# Design review: a nanobody against a RidA family protein

A lysine on one of the target's helices stood at the centre of the site, offering a charged tip on a long, nonpolar stem. The target was a RidA/YER057c/UK114 family protein from Pseudomonadota, and the site spanned that helix, nearby loops and short stretches of strand.

Target sequence: MTGTLRKIGGSARFSAIAVHNGQVHLAGQVSQLKDGDIEAQSRDVFAKVDALLTEAGSSREDLISVQIWLADMADYAGMNAVWDEWVSGVTPPTRVCVEARMAQPHYRVEVLAIAAAR

Starting nanobody, numbered sequentially along the chain: QVQLVESGGGLVQPGGSLRLSCAASRSIASFYSMGWYRQAPGKERESVASHIGGGFTAYADSVKGRFTISRDNAKNTVYLQMNSLKPEDTAVYYCTTWNLLTQEESWGQGTQVTVSS

In the starting model, the binder's Tyr32, Trp98 and Leu100 gathered around this lysine, Lys48. CDR2 lay against the target's Leu33 and Asp44, while CDR3 extended to its Gly10, Ser11 and Phe14. All structures and binding effects here were computed, and confirming them would take experiments. Each candidate was made from the best design so far, called the reference, and compared with it.

## The helix face and the Leu33 loop

L100F was predicted to boost binding. Like the leucine before it, Phe100 in CDR3 rested on the target's Lys48, Ala51 and Leu52, and its ring probably covered that largely nonpolar patch more fully. The binder's Phe31 also gained contact with target Ala51 and Glu55, and its Gly53 backbone formed a hydrogen bond to target Asp44, while its Tyr32 let go of Asp44 and Lys48. This candidate became the reference.

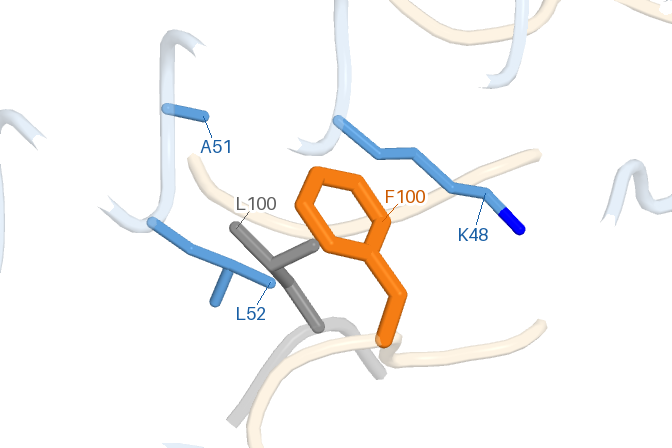
L100F is shown with the old side chain in gray, the new one in orange and target Lys48, Ala51 and Leu52 in blue. Here and below, any dashes link polar atoms that lie close in one sampled model; some don't hold up in repeat predictions, and the text doesn't count them.

A58L+F100Y scored below the reference. Tyr100 kept the same helix partners, and Leu58 in CDR2 reached beyond target Leu33 to Ala40. However, binder Ser33 came away from target Gln32, and the Gly53 hydrogen bond disappeared. Either the added bulk or the added hydroxyl could have disturbed the fit.

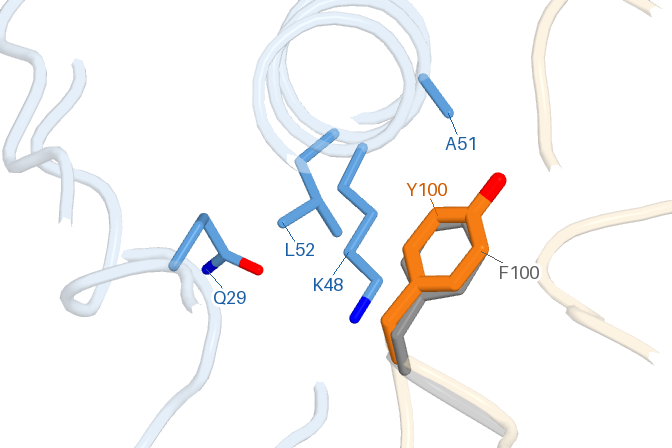
F100Y is shown with target Gln29, Lys48, Ala51 and Leu52.

With A58G, predicted affinity fell. The alanine methyl had rested against target Leu33, which glycine only grazed. Losing that small hydrophobic contact, or loosening the backbone, was the likely cost.

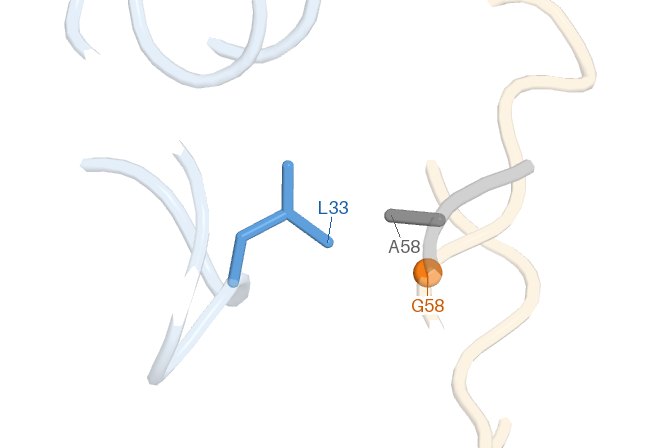
A58G is shown beside target Leu33.

## The CDRs around Lys48 and Gln32

A29S+I52A+W98L+F100L was expected to hurt. The binder shifted, and its residue 52 moved from target Leu33 and Asp44 to Ala47 and Lys48. Leu98 lacked the tryptophan's hydrogen bond to target Gln32, Leu100 missed target Ala51, and residue 29 remained without a stable partner. Framework Glu46 also approached the like-charged target Asp35. No single mutation could be blamed.

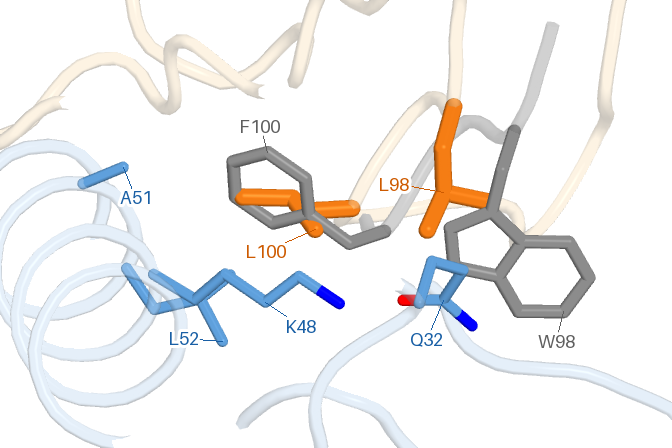
F100L and W98L are shown with target Gln32, Lys48, Ala51 and Leu52.

F31L+S50E+G54D+L101I was predicted to be severely damaging. The binder could not be placed reliably, so its new contacts were unknown. In the reference, Phe31 had covered target Ala51, Leu52 and Glu55, and Leu101 had shared a backbone hydrogen bond with target Gly10. Disturbing these, or adding carboxylates near a helix with acidic residues of its own, may have contributed.

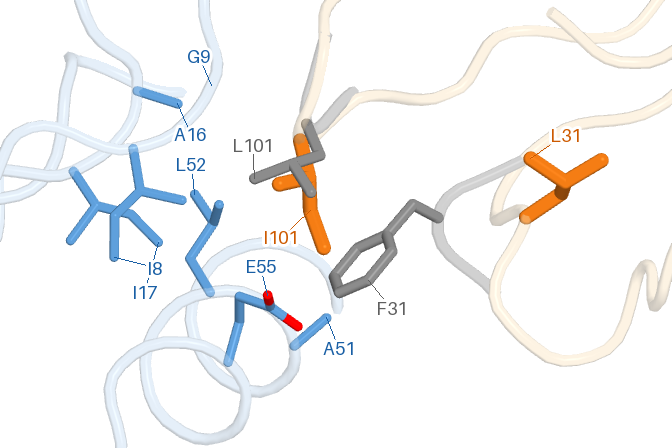
L101I and F31L are shown with target residues including Ile8, Gly9, Ala51, Leu52 and Glu55.

Predicted affinity dropped sharply with F100E. No dependable arrangement of the complex emerged, although a glutamate might in principle have paired with target Lys48. The result suggested that position 100 served to cover the lysine's stem and its nonpolar neighbours, where burying a charge would be costly.

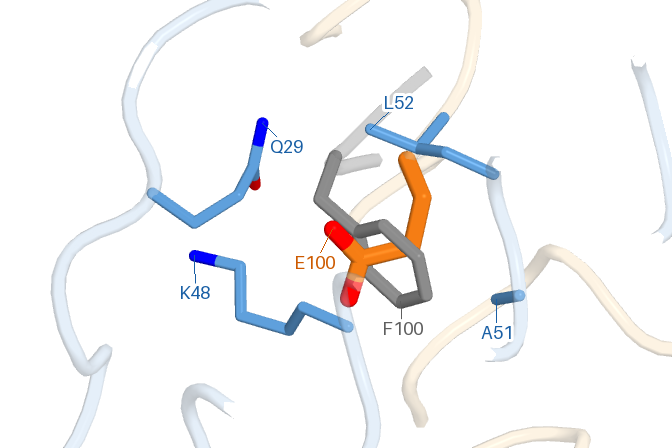
F100E is shown with target Gln29, Lys48, Ala51 and Leu52.

S33D+F56K+A58S+F100Y was predicted to diminish binding. Binder Asp33 formed a salt bridge with target Lys48 but also sat near the negative Asp44. Lys56 gave up the phenylalanine's contact with target Arg43, and Tyr100 missed target Ala51. Ser58 added a contact with target Asp35, and new hydrogen bonds formed along that loop, but these gains apparently did not cover the losses.

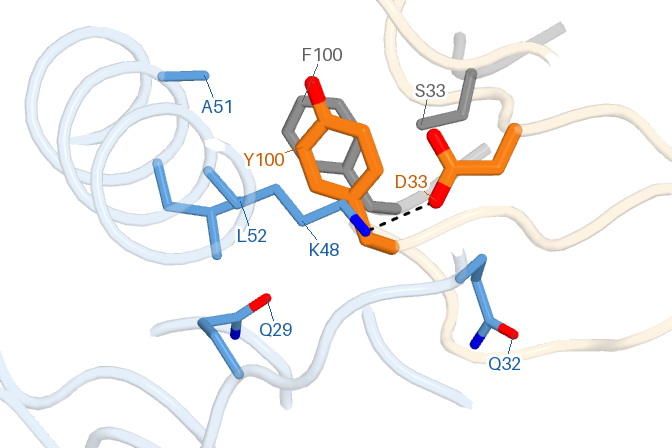
F100Y and S33D are shown with target Gln29, Gln32, Lys48, Ala51 and Leu52.

## The CDR2 glycines beside Asp44

G53F+W98T scored far below the reference. Phe53 lay against target Ala51, replacing the glycine's backbone bond to Asp44. Thr98 still touched target Gln32 but without the tryptophan's hydrogen bond, although binder Ser33 supplied one. The effects of enlarging one position and shrinking the other could not be separated.

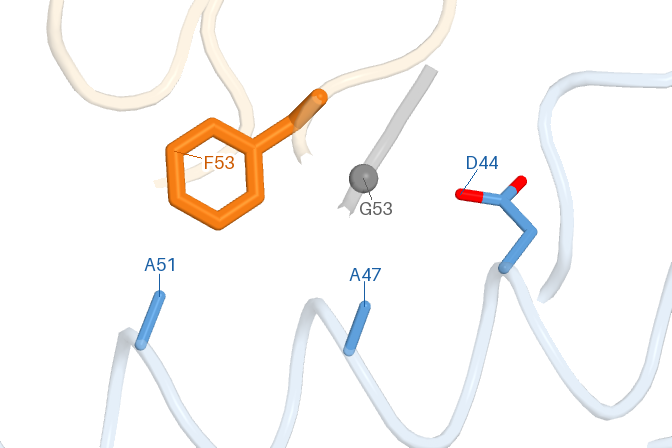
G53F is shown with target Asp44, Ala47 and Ala51.

G53R was expected to hurt. The arginine made no salt bridge with target Asp44 and instead leaned on Ala51, and the backbone hydrogen bond was lost. This lone mutation suggested that a large side chain kept the CDR2 turn from settling against the helix.

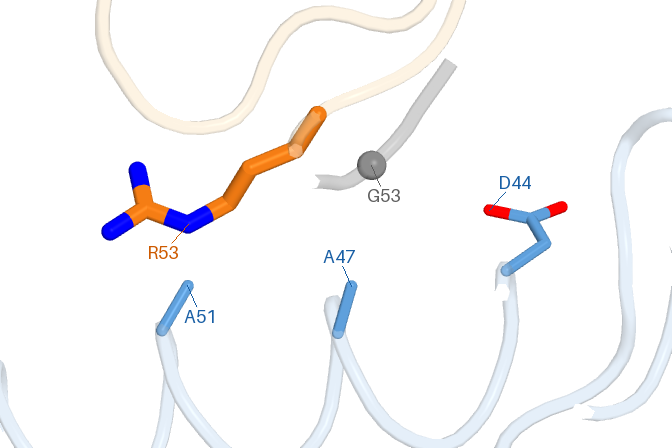
G53R is shown with target Asp44, Ala47 and Ala51.

For G54Y+W98L+F100L+T102S, predicted affinity fell steeply. Tyr54 found no lasting partner, and Ser102 stayed at the margin. Leu98 lost the hydrogen bond to target Gln32, Leu100 lost target Ala51, and the binder moved, bringing its Glu46 near target Asp35. The earlier candidate containing W98L+F100L had also moved, hinting that these aromatic rings helped to orient the binder.

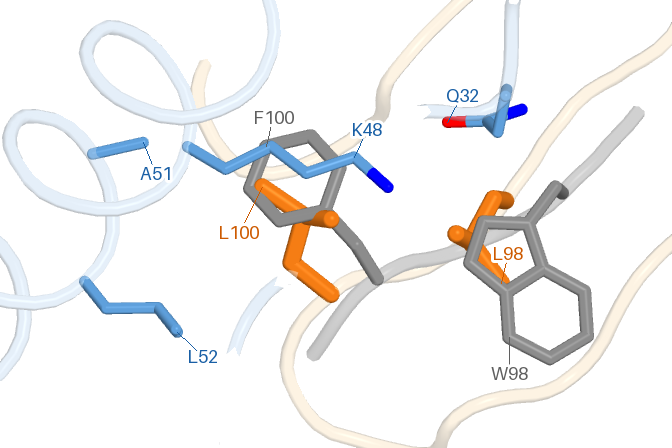
F100L and W98L are shown against target Gln32, Lys48, Ala51 and Leu52.

G54A scored below the reference. The glycine had only brushed target Ala47, and alanine made no consistent contact, yet binder Ser33 lost target Gln32 and binder Gly53 lost target Asp44. The turn may have relied on a backbone shape that glycine adopts more easily.

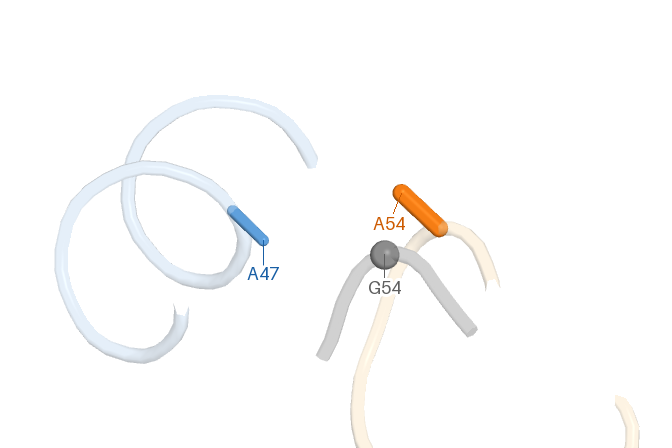
G54A is shown beside target Ala47.

F31K+G53W was predicted to diminish binding greatly. Lys31 traded broad contact with target Ala51, Leu52 and Glu55 for a salt bridge to Glu55. Trp53 left target Asp44 for Asp50, Ala51 and Thr54, while binder Phe100 lost target Lys48 and binder Ile52 lost target Leu33. The new contacts seemed a poor exchange for the packing given up.

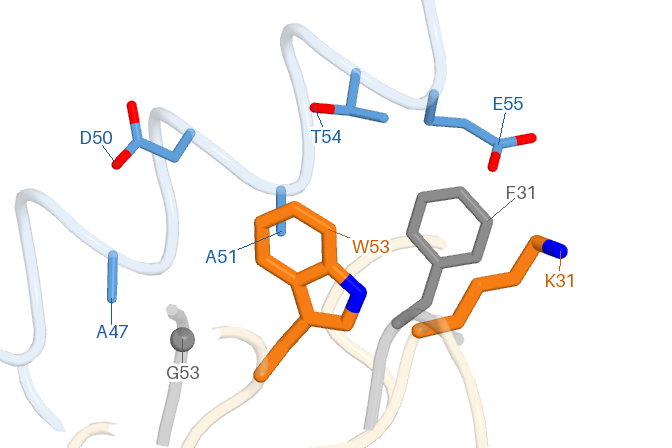
G53W and F31K are shown with target Ala47, Asp50, Ala51, Thr54 and Glu55, with the old binder overlaid on the new pose.

## CDR2 and the Gly10 edge

I52M+Q103W was expected to hurt. Met52 kept the isoleucine's partners, target Leu33 and Asp44. Trp103 retained target Gly10 and Phe14 and exchanged Ser11 for Ala16 and Ala27. Across the interface, binder Ser33 and Gly53 lost their holds on target Gln32 and Asp44, so accommodating the new side chains may have cost some fit elsewhere.

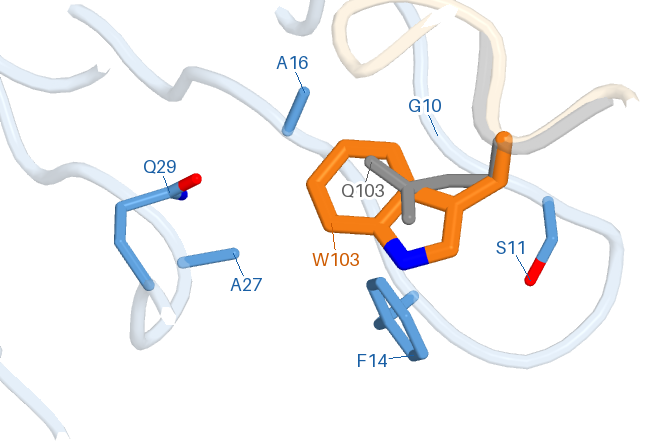
Q103W is shown with target Gly10, Ser11, Phe14, Ala16, Ala27 and Gln29.

S33P+I52P+G53S+L101Y was predicted to be highly damaging. The modelled placement was too uncertain for contacts to be read. Every mutated position had touched the target, collectively at Gln32, Leu33, Asp44, Leu52 and the Gly10 loop. Proline restricts the backbone and removes an amide hydrogen, so distorted CDRs were one possible cause.

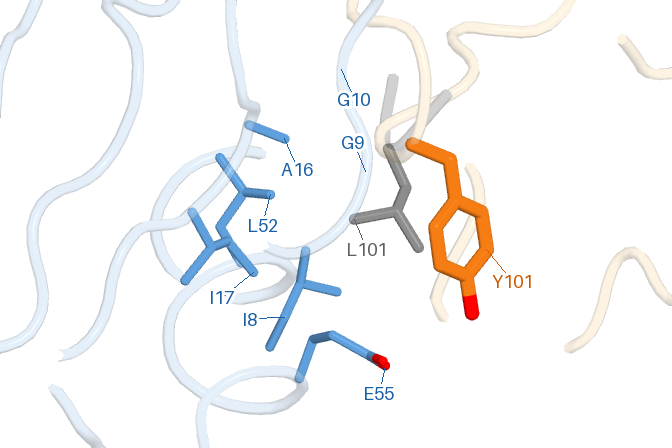
L101Y is shown with target residues including Ile8, Gly9, Gly10, Leu52 and Glu55.

## The loop from Gln32 to Asp35

Predicted affinity fell with A58M. Methionine kept target Leu33 and reached Ala40, as leucine had, and the same contacts of binder Ser33 and Gly53 vanished. Together with A58G, this suggested that position 58 suited a side chain about the size of a methyl group.

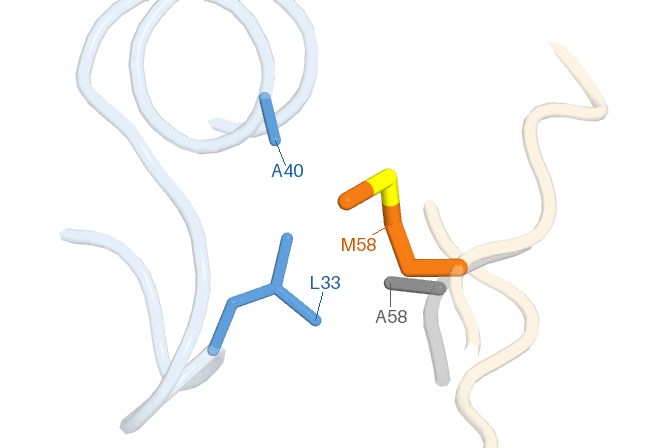
A58M is shown with target Leu33 and Ala40.

A29S+I52S was predicted to be advantageous. Ser52 stayed against target Asp44 but released Leu33, which binder Ser50 now contacted. Framework Tyr37 and Ser47 gained hydrogen bonds to target Lys34 and Asp35, respectively. The Gly53 bond to target Asp44 was lost, so it was evidently dispensable. A small polar residue at 52 may have let the binder settle onto the loop, although an indirect effect of Ser29, which had no stable target contact, could not be excluded. Both mutations joined L100F in the new reference.

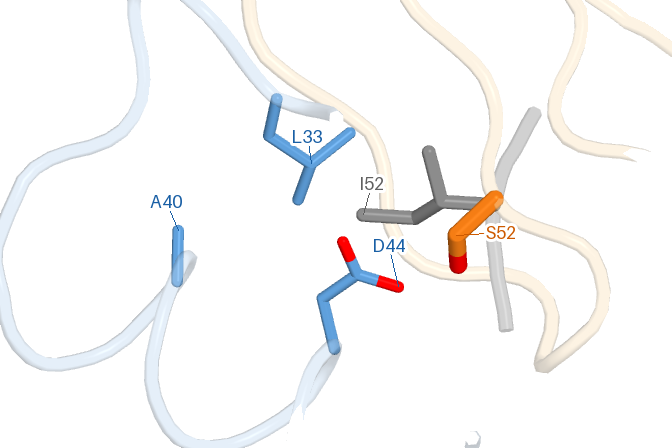
I52S is shown with target Leu33, Ala40 and Asp44.

With S50T+Y59E+W98F+T102D, predicted affinity rose. Thr50 kept target Leu33 and added Gln32, plausibly through its extra methyl group, and Phe98 preserved an aromatic ring against Gln32. Like the residues they replaced, Glu59 only skimmed target Asp35 and Asp102 the Gly10 loop. Thr50 made the clearest new contact, but no mutation was tested alone. All were carried forward.

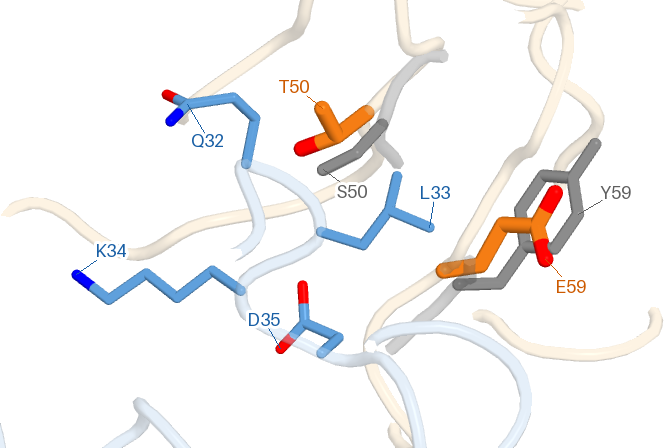
S50T and Y59E are shown with target Gln32, Leu33, Lys34 and Asp35.

## The whole interface

That candidate was the best overall. It carried A29S+S50T+I52S+Y59E+W98F+L100F+T102D, had a confidently modelled interface and scored far above the starting nanobody.

Final sequence: QVQLVESGGGLVQPGGSLRLSCAASRSISSFYSMGWYRQAPGKERESVATHSGGGFTAEADSVKGRFTISRDNAKNTVYLQMNSLKPEDTAVYYCTTFNFLDQEESWGQGTQVTVSS

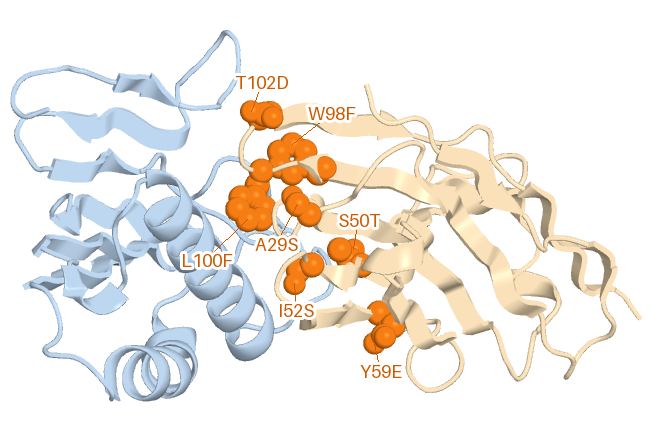
The final complex is shown with the target in pale blue, the binder in pale orange and the side chains that differ from the start as orange spheres.

The predictions favored aromatic cover for the target's helix, with binder Phe100 over Lys48, Ala51 and Leu52, Phe31 over Ala51, Leu52 and Glu55, and Phe56 against Arg43 and Asp44. Of these, only Phe100 was supported by single mutations. At the edge of the site, binder Leu101 held a backbone hydrogen bond to target Gly10, and binder Gln103 lay against target Gly10, Ser11 and Phe14.

Along the target's Gln32 to Asp35 loop, the favored binder combined an aromatic residue at 98 with compact side chains at Ser33, Ser47, Thr50 and Ala58. Nearby, its Ser52 hydrogen-bonded to target Asp44, and positions 53 and 54 remained glycine. The predictions disfavored a negative charge at binder position 100, enlarging or removing the Ala58 methyl, and replacing either of those glycines. They also ran against combinations that put leucine at both 98 and 100, or that gained a salt bridge while giving up aromatic packing.